User: The target is a DUF2442 domain-containing protein from Coriobacteriia.

Target sequence: MAVPEWVVREAAPHEDYTIELVFADGQHRVFDAAPLLEESFYKPLRQLPRFLSARVECGTVVWDDDLDIAPETLYERSRVA

Starting nanobody: QVQLQESGGGLVQAGGSLRLSCAASGGTDSILLVGWFRQAPGKEREFVAASRWYGRTTYYADSVRGRFTISRDNAKNTVYLEMNSLKPEDTAVYYCAAITDKYSDPFLPSDYDFWGQGTQVTVSS

Backbone model:
Amino acid sequence: MAVPEWVVREAAPHEDYTIELVFADGQHRVFDAAPLLEESFYKPLRQLPRFLSARVECGTVVWDDDLDIAPETLYERSRVA
Amino acid sequence: QVQLQESGGGLVQAGGSLRLSCAASGGTDSILLVGWFRQAPGKEREFVAASRWYGRTTYYADSVRGRFTISRDNAKNTVYLEMNSLKPEDTAVYYCAAITDKYSDPFLPSDYDFWGQGTQVTVSS
């Protein structure tokens, strides 16, 4: 099975609540995480040190305390850098 | 070391349902993701579904999306694969497997560190 294009390879969070992403297809995209902060599950990320804990594990972005996000969501909602 | 034991396989009529279980033991704090693979005779082992152990992200192969659901019970260290609308093409030995390395790819069987022994699922027409 080929690796889907939406698999995340690299993630760099920034203090403006954006995340720079590199996907398995080599695309560089920027995800605006601010809208996520309105959802109950993601409200802990309003604390910037929590948001800045973003990293890649097993093809997607995760944060401390078991927060994560579907990589398809990152792919569909990000913009080409 | 992590040990995985599948259960719940069997014979089922096409259109039927079956739930597989994968019980994990030994070093389970190191598990990042549990996946299900399947292998029919003469074919390569193929990805079916995976769930993060800590978190809520799940992955599905296109051939099973909408029919299979992966879930987990943290209190029992167990991952489930609920299989609905089964087809003869789903006939295979189903394996659960675990990833413990954050750099691993959930779609690649070679990136899984620990494997169960498999459970047979047979779907008759």

Reply: Nothing here is measured in a lab: structures and outcomes alike are computational predictions.

User: Numbering each chain sequentially, if binder Ser104 to Pro were the only difference from the starting parent, would binding remain the same?

Reply: No, it is predicted to fall sharply. Ser104, in CDR3, only grazes target Cys58 and Gly59. With proline the nanobody cannot be placed reliably, perhaps because the rigid ring distorts the loop. The parent stays.

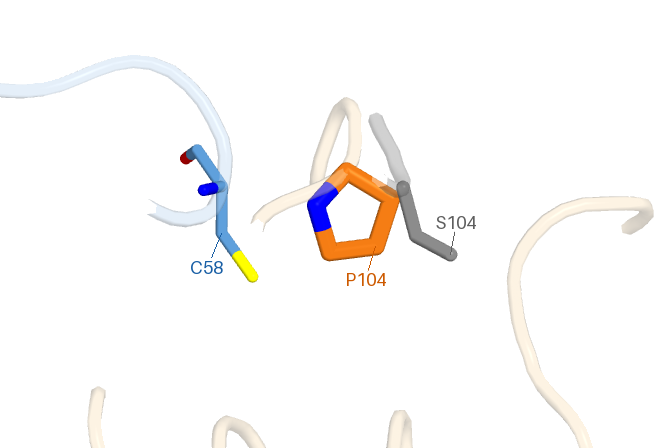
Binder Ser104 to Pro, overlaid on the parent's pose near target Cys58, with the old side chain gray, the new one orange and target residues blue. In every panel, a dashed line is a polar contact in that particular model; only those that persist from model to model count as bonds in the text.

User: Do Gly55 to Ile and Pro106 to Val together strengthen or weaken the complex?

Reply: They greatly weaken the predicted complex and are dropped. In the parent, Gly55 in CDR2 skims target Asp66 and Asp68, while Pro106 in CDR3 rests on target Cys58. The variant has no dependable binding arrangement, and neither mutation can be blamed alone.

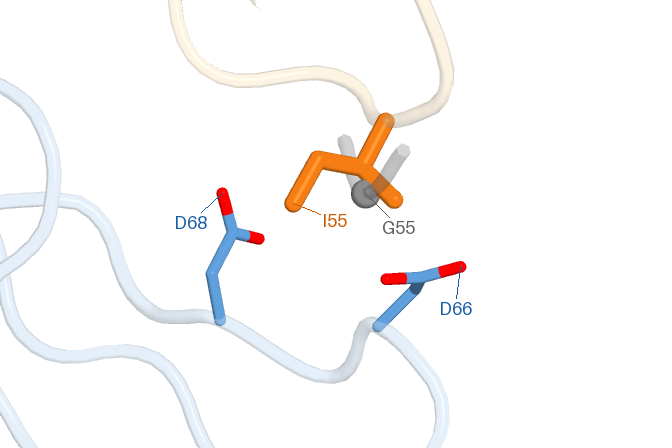
Binder Gly55 to Ile, with target Asp66 and Asp68.

User: Does Gly55 to Pro improve complementarity at the interface?

Reply: No, predicted binding is much worse, so glycine stays. Proline presses against target Asp66, Leu67 and Asp68, but its neighbors suffer. Binder Arg52 gains a hydrogen bond to the target's Glu57 backbone yet stops packing against Val62 and Asp68, and binder Thr57 loses its bond to the target's Ile69 backbone. The ring may keep CDR2 from seating properly.

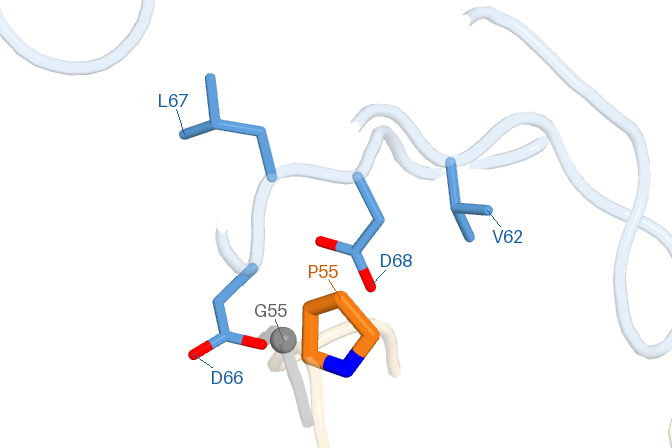
Binder Gly55 to Pro, with target Val62, Asp66, Leu67 and Asp68.

User: Classify the Leu32 to Ile variant as affinity-enhancing, affinity-reducing or neutral.

Reply: Affinity-reducing in the prediction, so it is not kept. Leu32 in CDR1 lies against target Cys58, which isoleucine hardly reaches, plausibly because it branches closer to the backbone. Other contacts shift both ways: binder Arg56 gains a salt bridge to target Glu39, while packing against target Met1, Val3 and Val62 is reduced.

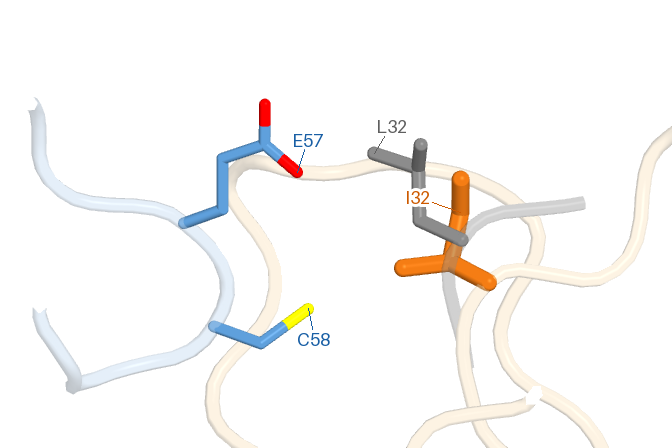
Binder Leu32 to Ile, with target Glu57 and Cys58.

User: Would Tyr54 to His plus Lys102 to Glu disrupt binding?

Reply: No, the pair enhances predicted binding and becomes the parent. In CDR2, Tyr54 leans on target Asp66, whereas histidine only brushes Asp66 and Asp68. In CDR3, Glu102 keeps the backbone hydrogen bond to target Cys58 but loses lysine's packing against Glu57. Binder Leu32 and Leu33 gain contact with target Glu57 and Cys58, respectively. That closer CDR1 fit may explain the benefit, which cannot be assigned to either mutation.

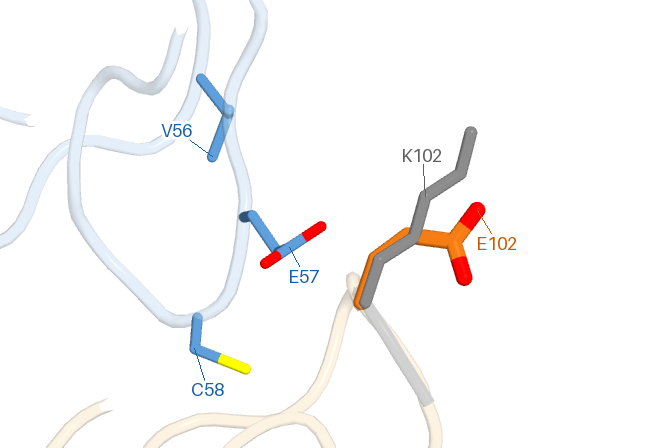
Binder Lys102 to Glu, with target Val56, Glu57 and Cys58.

User: If Arg52 to Tyr and Phe107 to His were the only differences from this parent, would binding remain the same?

Reply: No, it is expected to drop steeply, and the parent stands. Arg52 in CDR2 forms salt bridges with target Glu57 and Asp68, and Phe107 in CDR3 nestles among target Pro4, Trp6 and Val7. No trustworthy placement emerges for the variant. Losing the charge, the hydrophobic ring or both could be responsible.

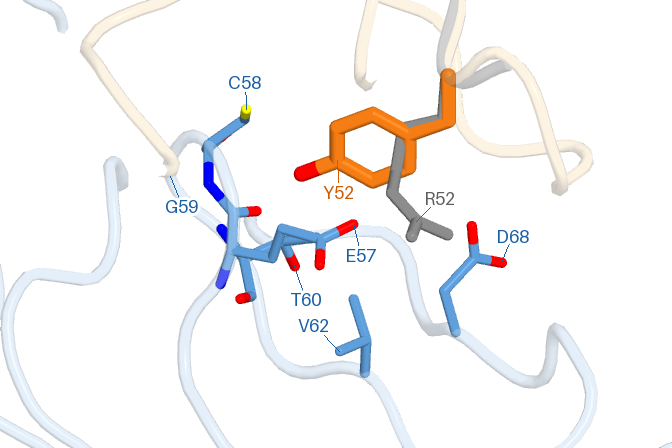
Binder Arg52 to Tyr, overlaid on the parent's pose, with target Glu57, Val62 and Asp68.

User: Does Arg56 to Thr strengthen or weaken the complex?

Reply: It strengthens the modelled complex and is carried forward. This CDR2 position gives up arginine's contact with target Phe41, keeps its backbone hydrogen bond to target Asp68 and adds one from the threonine hydroxyl. Binder His54, Thr57 and Pro109 also gain packing against target Asp66, Thr60 and Met1, respectively. A short hydrogen bond donor seems well matched to the nearby carboxylate.

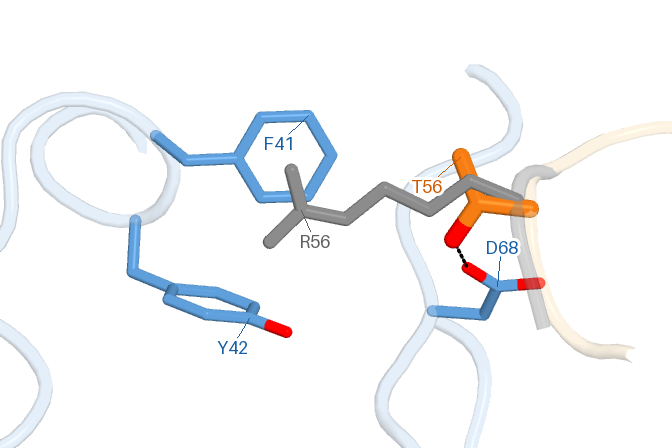
Binder Arg56 to Thr, with target Phe41, Tyr42 and Asp68.

User: Do Arg52 to Gly and Tyr59 to Asp improve complementarity?

Reply: No, computed binding worsens drastically, and both are discarded. Glycine cannot form Arg52's salt bridges. Tyr59 in CDR2 lies against target Trp6 and Pro71 and hydrogen bonds to the target's Cys58 backbone, roles a short, charged aspartate is unlikely to fill. The variant's position on the target is uncertain, and this round cannot separate the two effects.

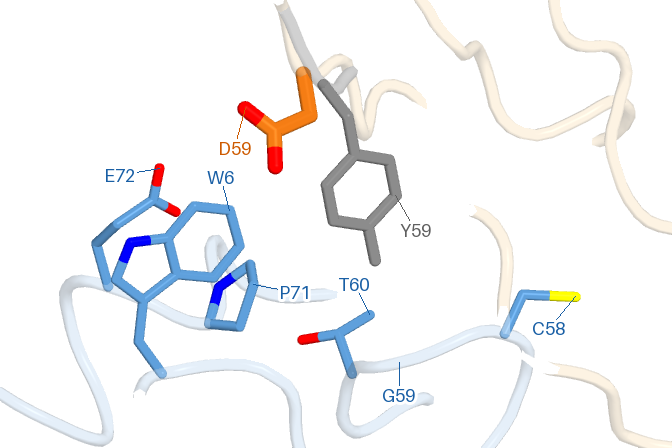
Binder Tyr59 to Asp, overlaid on the parent's pose, with target Trp6, Cys58 and Pro71.

User: Is Leu32 to Ile with Asp101 to Trp affinity-enhancing, affinity-reducing or neutral?

Reply: Strongly affinity-reducing, by prediction, so the parent is unchanged. Ile32 holds on to target Cys58 but loses leucine's contact with Glu57. In CDR3, Trp101 only grazes target Cys58, as aspartate does, so its bulk adds no real packing there. Binder Pro109 also leaves target Met1. These small changes do not explain so large a loss.

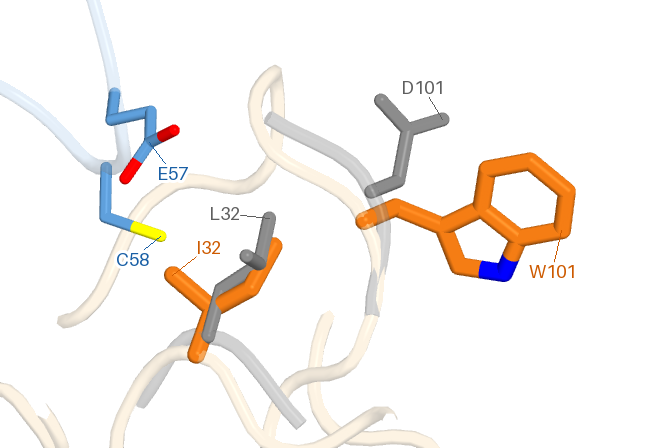
Binder Leu32 to Ile and Asp101 to Trp, with target Glu57 and Cys58.

User: Would Tyr59 to Phe with Phe107 to Tyr disrupt binding?

Reply: Yes, predicted binding suffers, and neither is kept. Lacking the hydroxyl, Phe59 loses the bond to the target's Cys58 backbone, and it retains target Pro71 but not Trp6. Tyr107 still meets target Pro4 and Val7 but also loses Trp6. Either mutation could matter, since both rings lose the same tryptophan.

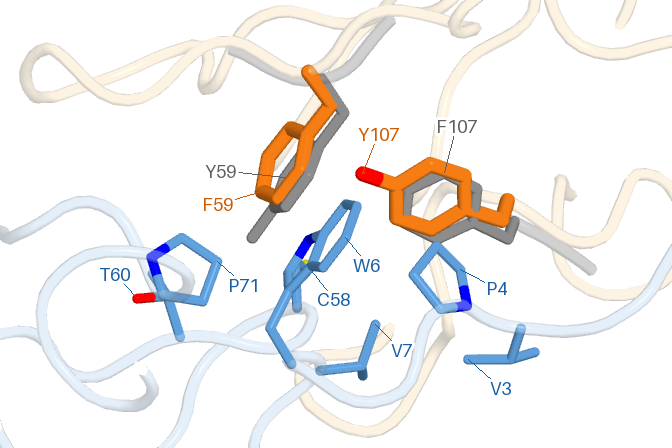
Binder Tyr59 to Phe and Phe107 to Tyr, with target Pro4, Trp6, Val7, Cys58 and Pro71.

User: If Leu108 to Trp were the only change, would binding remain the same?

Reply: No, a large decrease is predicted, so leucine remains. Leu108 in CDR3 touches target Met1 and Val3, while tryptophan keeps only Val3. Binder Glu102 also ends up near the like charge of target Glu57. The large ring may fit poorly at the start of the target chain and shift the loop.

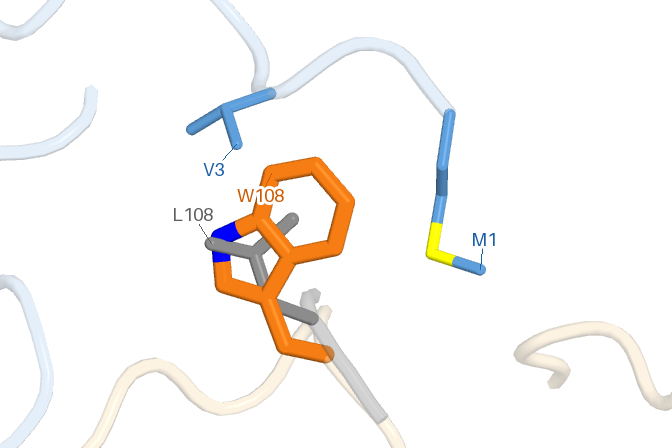
Binder Leu108 to Trp, with target Met1 and Val3.

User: Does Asp101 to Gln strengthen or weaken the complex?

Reply: Neither: predicted binding is about the same, and the parent is retained. Both side chains make only glancing contact with target Cys58, suggesting the negative charge is dispensable here. Target Met1 gains contact with binder Phe47 and loses it with binder Pro109.

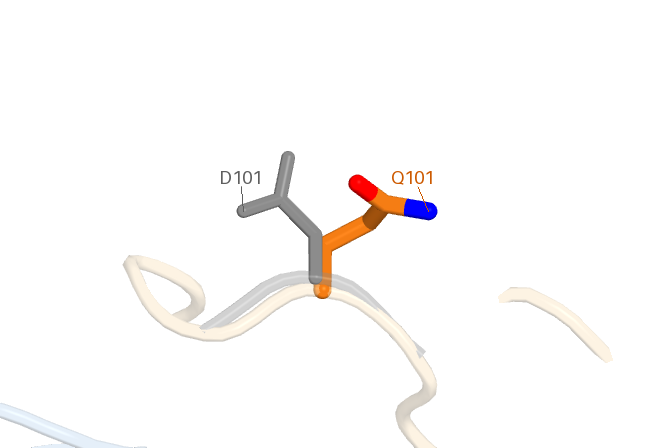
Binder Asp101 to Gln, with no target residue close enough to draw.

User: Does Gly55 to Phe improve complementarity?

Reply: No, modelled binding is far worse, and glycine stays. Phenylalanine adds packing against target Val62, Asp66, Leu67 and Asp68. However, binder Arg52 trades its packing against target Val62 and Asp68 for more contact with Glu57, and binder Leu33 leaves target Cys58. As with proline, filling this space appears to displace a more useful neighbor.

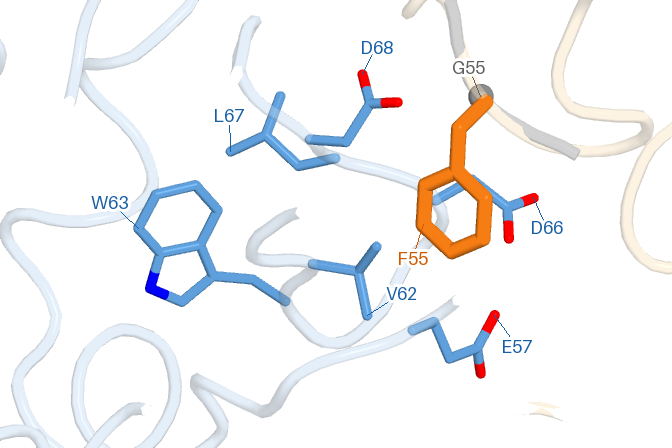
Binder Gly55 to Phe, with target Glu57, Val62, Asp66, Leu67 and Asp68.

User: Classify Thr57 to Val as affinity-enhancing, affinity-reducing or neutral.

Reply: Affinity-enhancing in the prediction, making it the new parent. Swapping a hydroxyl for a methyl at this CDR2 position removes the side chain's hydrogen bonds to target Asp68 and the Ile69 backbone. Valine keeps the backbone bond to target Asp68 and the contact with Thr60, and adds packing against Asp68 and Ile69. Binder Phe107 also reaches target Met1. A snug nonpolar fit seems worth more here than hydrogen bonds that require stripping water from a hydroxyl.

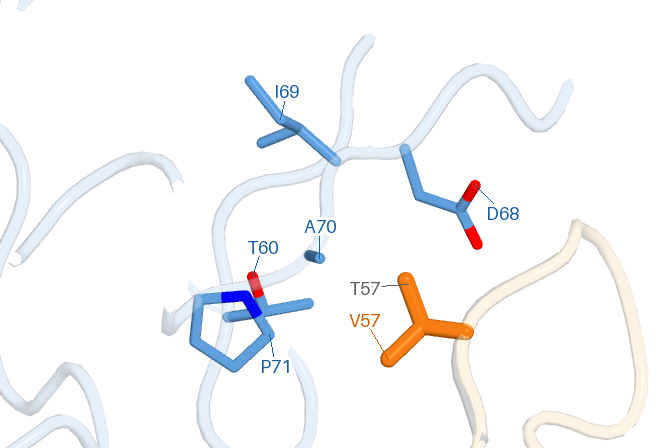
Binder Thr57 to Val, with target Thr60, Asp68 and Ile69.

User: Would Tyr59 to Arg disrupt binding?

Reply: Yes, severe disruption is predicted, so tyrosine stays. Arginine still hydrogen bonds to the target's Cys58 backbone but loses the packing against Trp6 and Pro71. Binder Leu33 and Val57 also lose target Cys58 and Thr60, respectively. The hydrogen bond is apparently not enough without the flat aromatic ring.

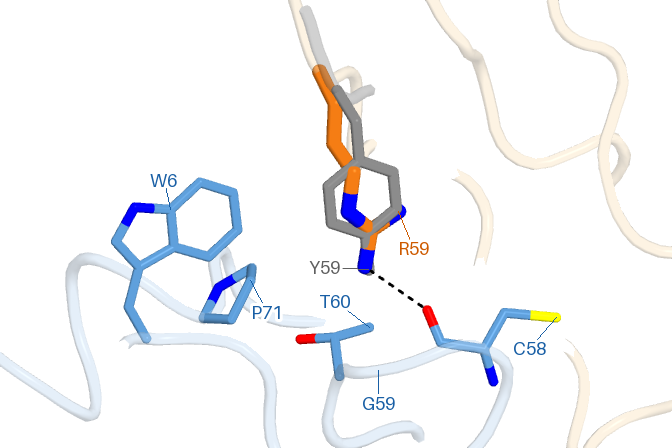
Binder Tyr59 to Arg, with target Trp6, Cys58, Thr60 and Pro71.

User: If Val57 to Ser were the only difference from the parent, would binding remain the same?

Reply: No, it is expected to fall a long way, and valine is retained. Serine restores threonine's hydrogen bonds and still touches target Asp68, but gives up packing against target Thr60 and Ile69. Contacts elsewhere with target Met1, Val3 and Asp66 also thin out. This supports the inference that position 57 needs branched bulk more than a hydroxyl.

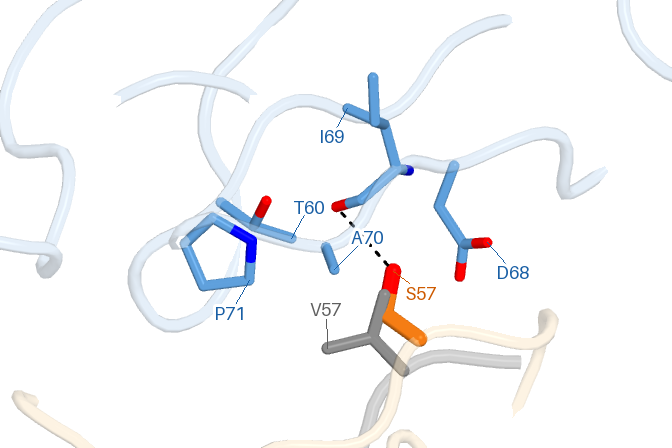
Binder Val57 to Ser, with target Thr60, Asp68 and Ile69.

User: Does Phe107 to Leu strengthen or weaken the complex?

Reply: It weakens the computed complex and is dropped. Phenylalanine spans target Met1, Pro4, Trp6 and Val7, whereas leucine reaches only Pro4 and Val7. Binder Asp105 also loses target Val3. Hydrophobicity alone seems insufficient, since covering this patch probably takes the ring's breadth.

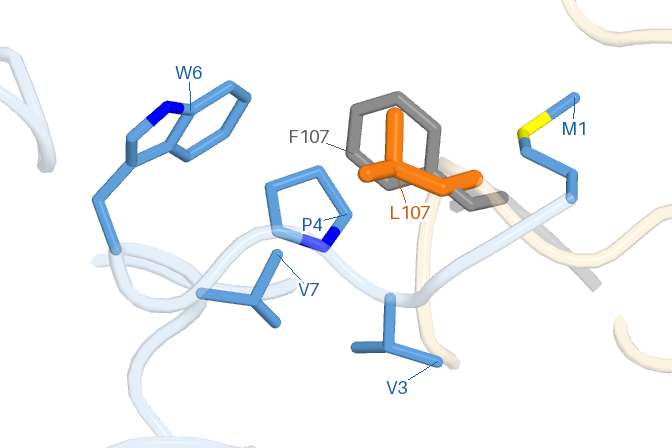
Binder Phe107 to Leu, with target Met1, Pro4, Trp6 and Val7.

User: Does Arg52 to Lys improve complementarity?

Reply: No, predicted binding is essentially unchanged, so arginine stays. Lysine preserves the salt bridges to target Glu57 and Asp68, while packing against Glu57 instead of Val62 and Asp68. A positive charge that reaches both acids appears to be the main requirement.

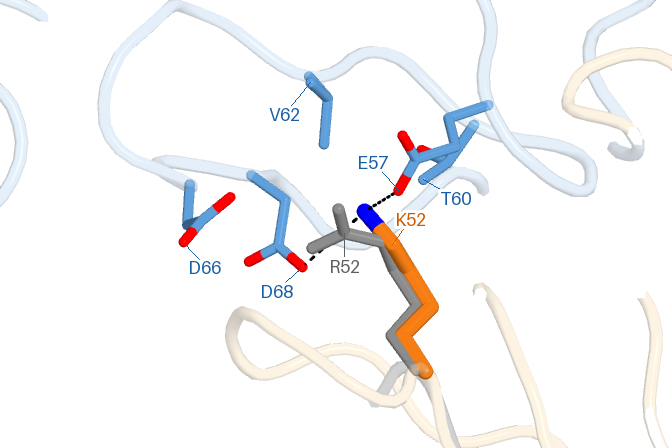
Binder Arg52 to Lys, with target Glu57, Val62 and Asp68.

User: Which design is best overall?

Reply: The one carrying Tyr54 to His, Arg56 to Thr, Thr57 to Val and Lys102 to Glu. It is predicted to bind far better than the starting nanobody, with a confidently modelled interface.

Final sequence: QVQLQESGGGLVQAGGSLRLSCAASGGTDSILLVGWFRQAPGKEREFVAASRWHGTVTYYADSVRGRFTISRDNAKNTVYLEMNSLKPEDTAVYYCAAITDEYSDPFLPSDYDFWGQGTQVTVSS

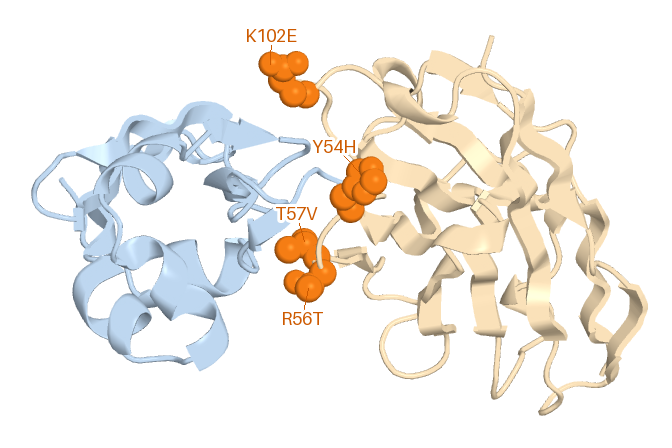
The whole final complex, with the target pale blue, the binder pale orange and side chains that differ from the start as orange spheres.

User: What does this target want from a binder?

Reply: In CDR2, the predictions favor a positive side chain at 52 between target Glu57 and Asp68, a short hydrogen bond donor at 56 for target Asp68, and nonpolar valine at 57 against target Thr60 and Ile69. At 59 they favor tyrosine, whose ring meets target Trp6 and Pro71 while its hydroxyl bonds to the Cys58 backbone.

In CDR3, they favor Phe107 and Leu108 on the hydrophobic patch at the start of the target chain. The best design also keeps Asp105's salt bridge to target Arg9 and surrounds target Cys58 with binder Leu32, Leu33, Pro106 and the backbone of residue 102. Binder His54 and Glu102 are supported only as a pair.

They disfavor replacing binder Gly55, as well as isoleucine at 32, serine at 57, arginine at 59, proline at 104, leucine at 107 and tryptophan at 108. Added bulk or hydrogen bonds are not expected to help when they cost the packing already in place.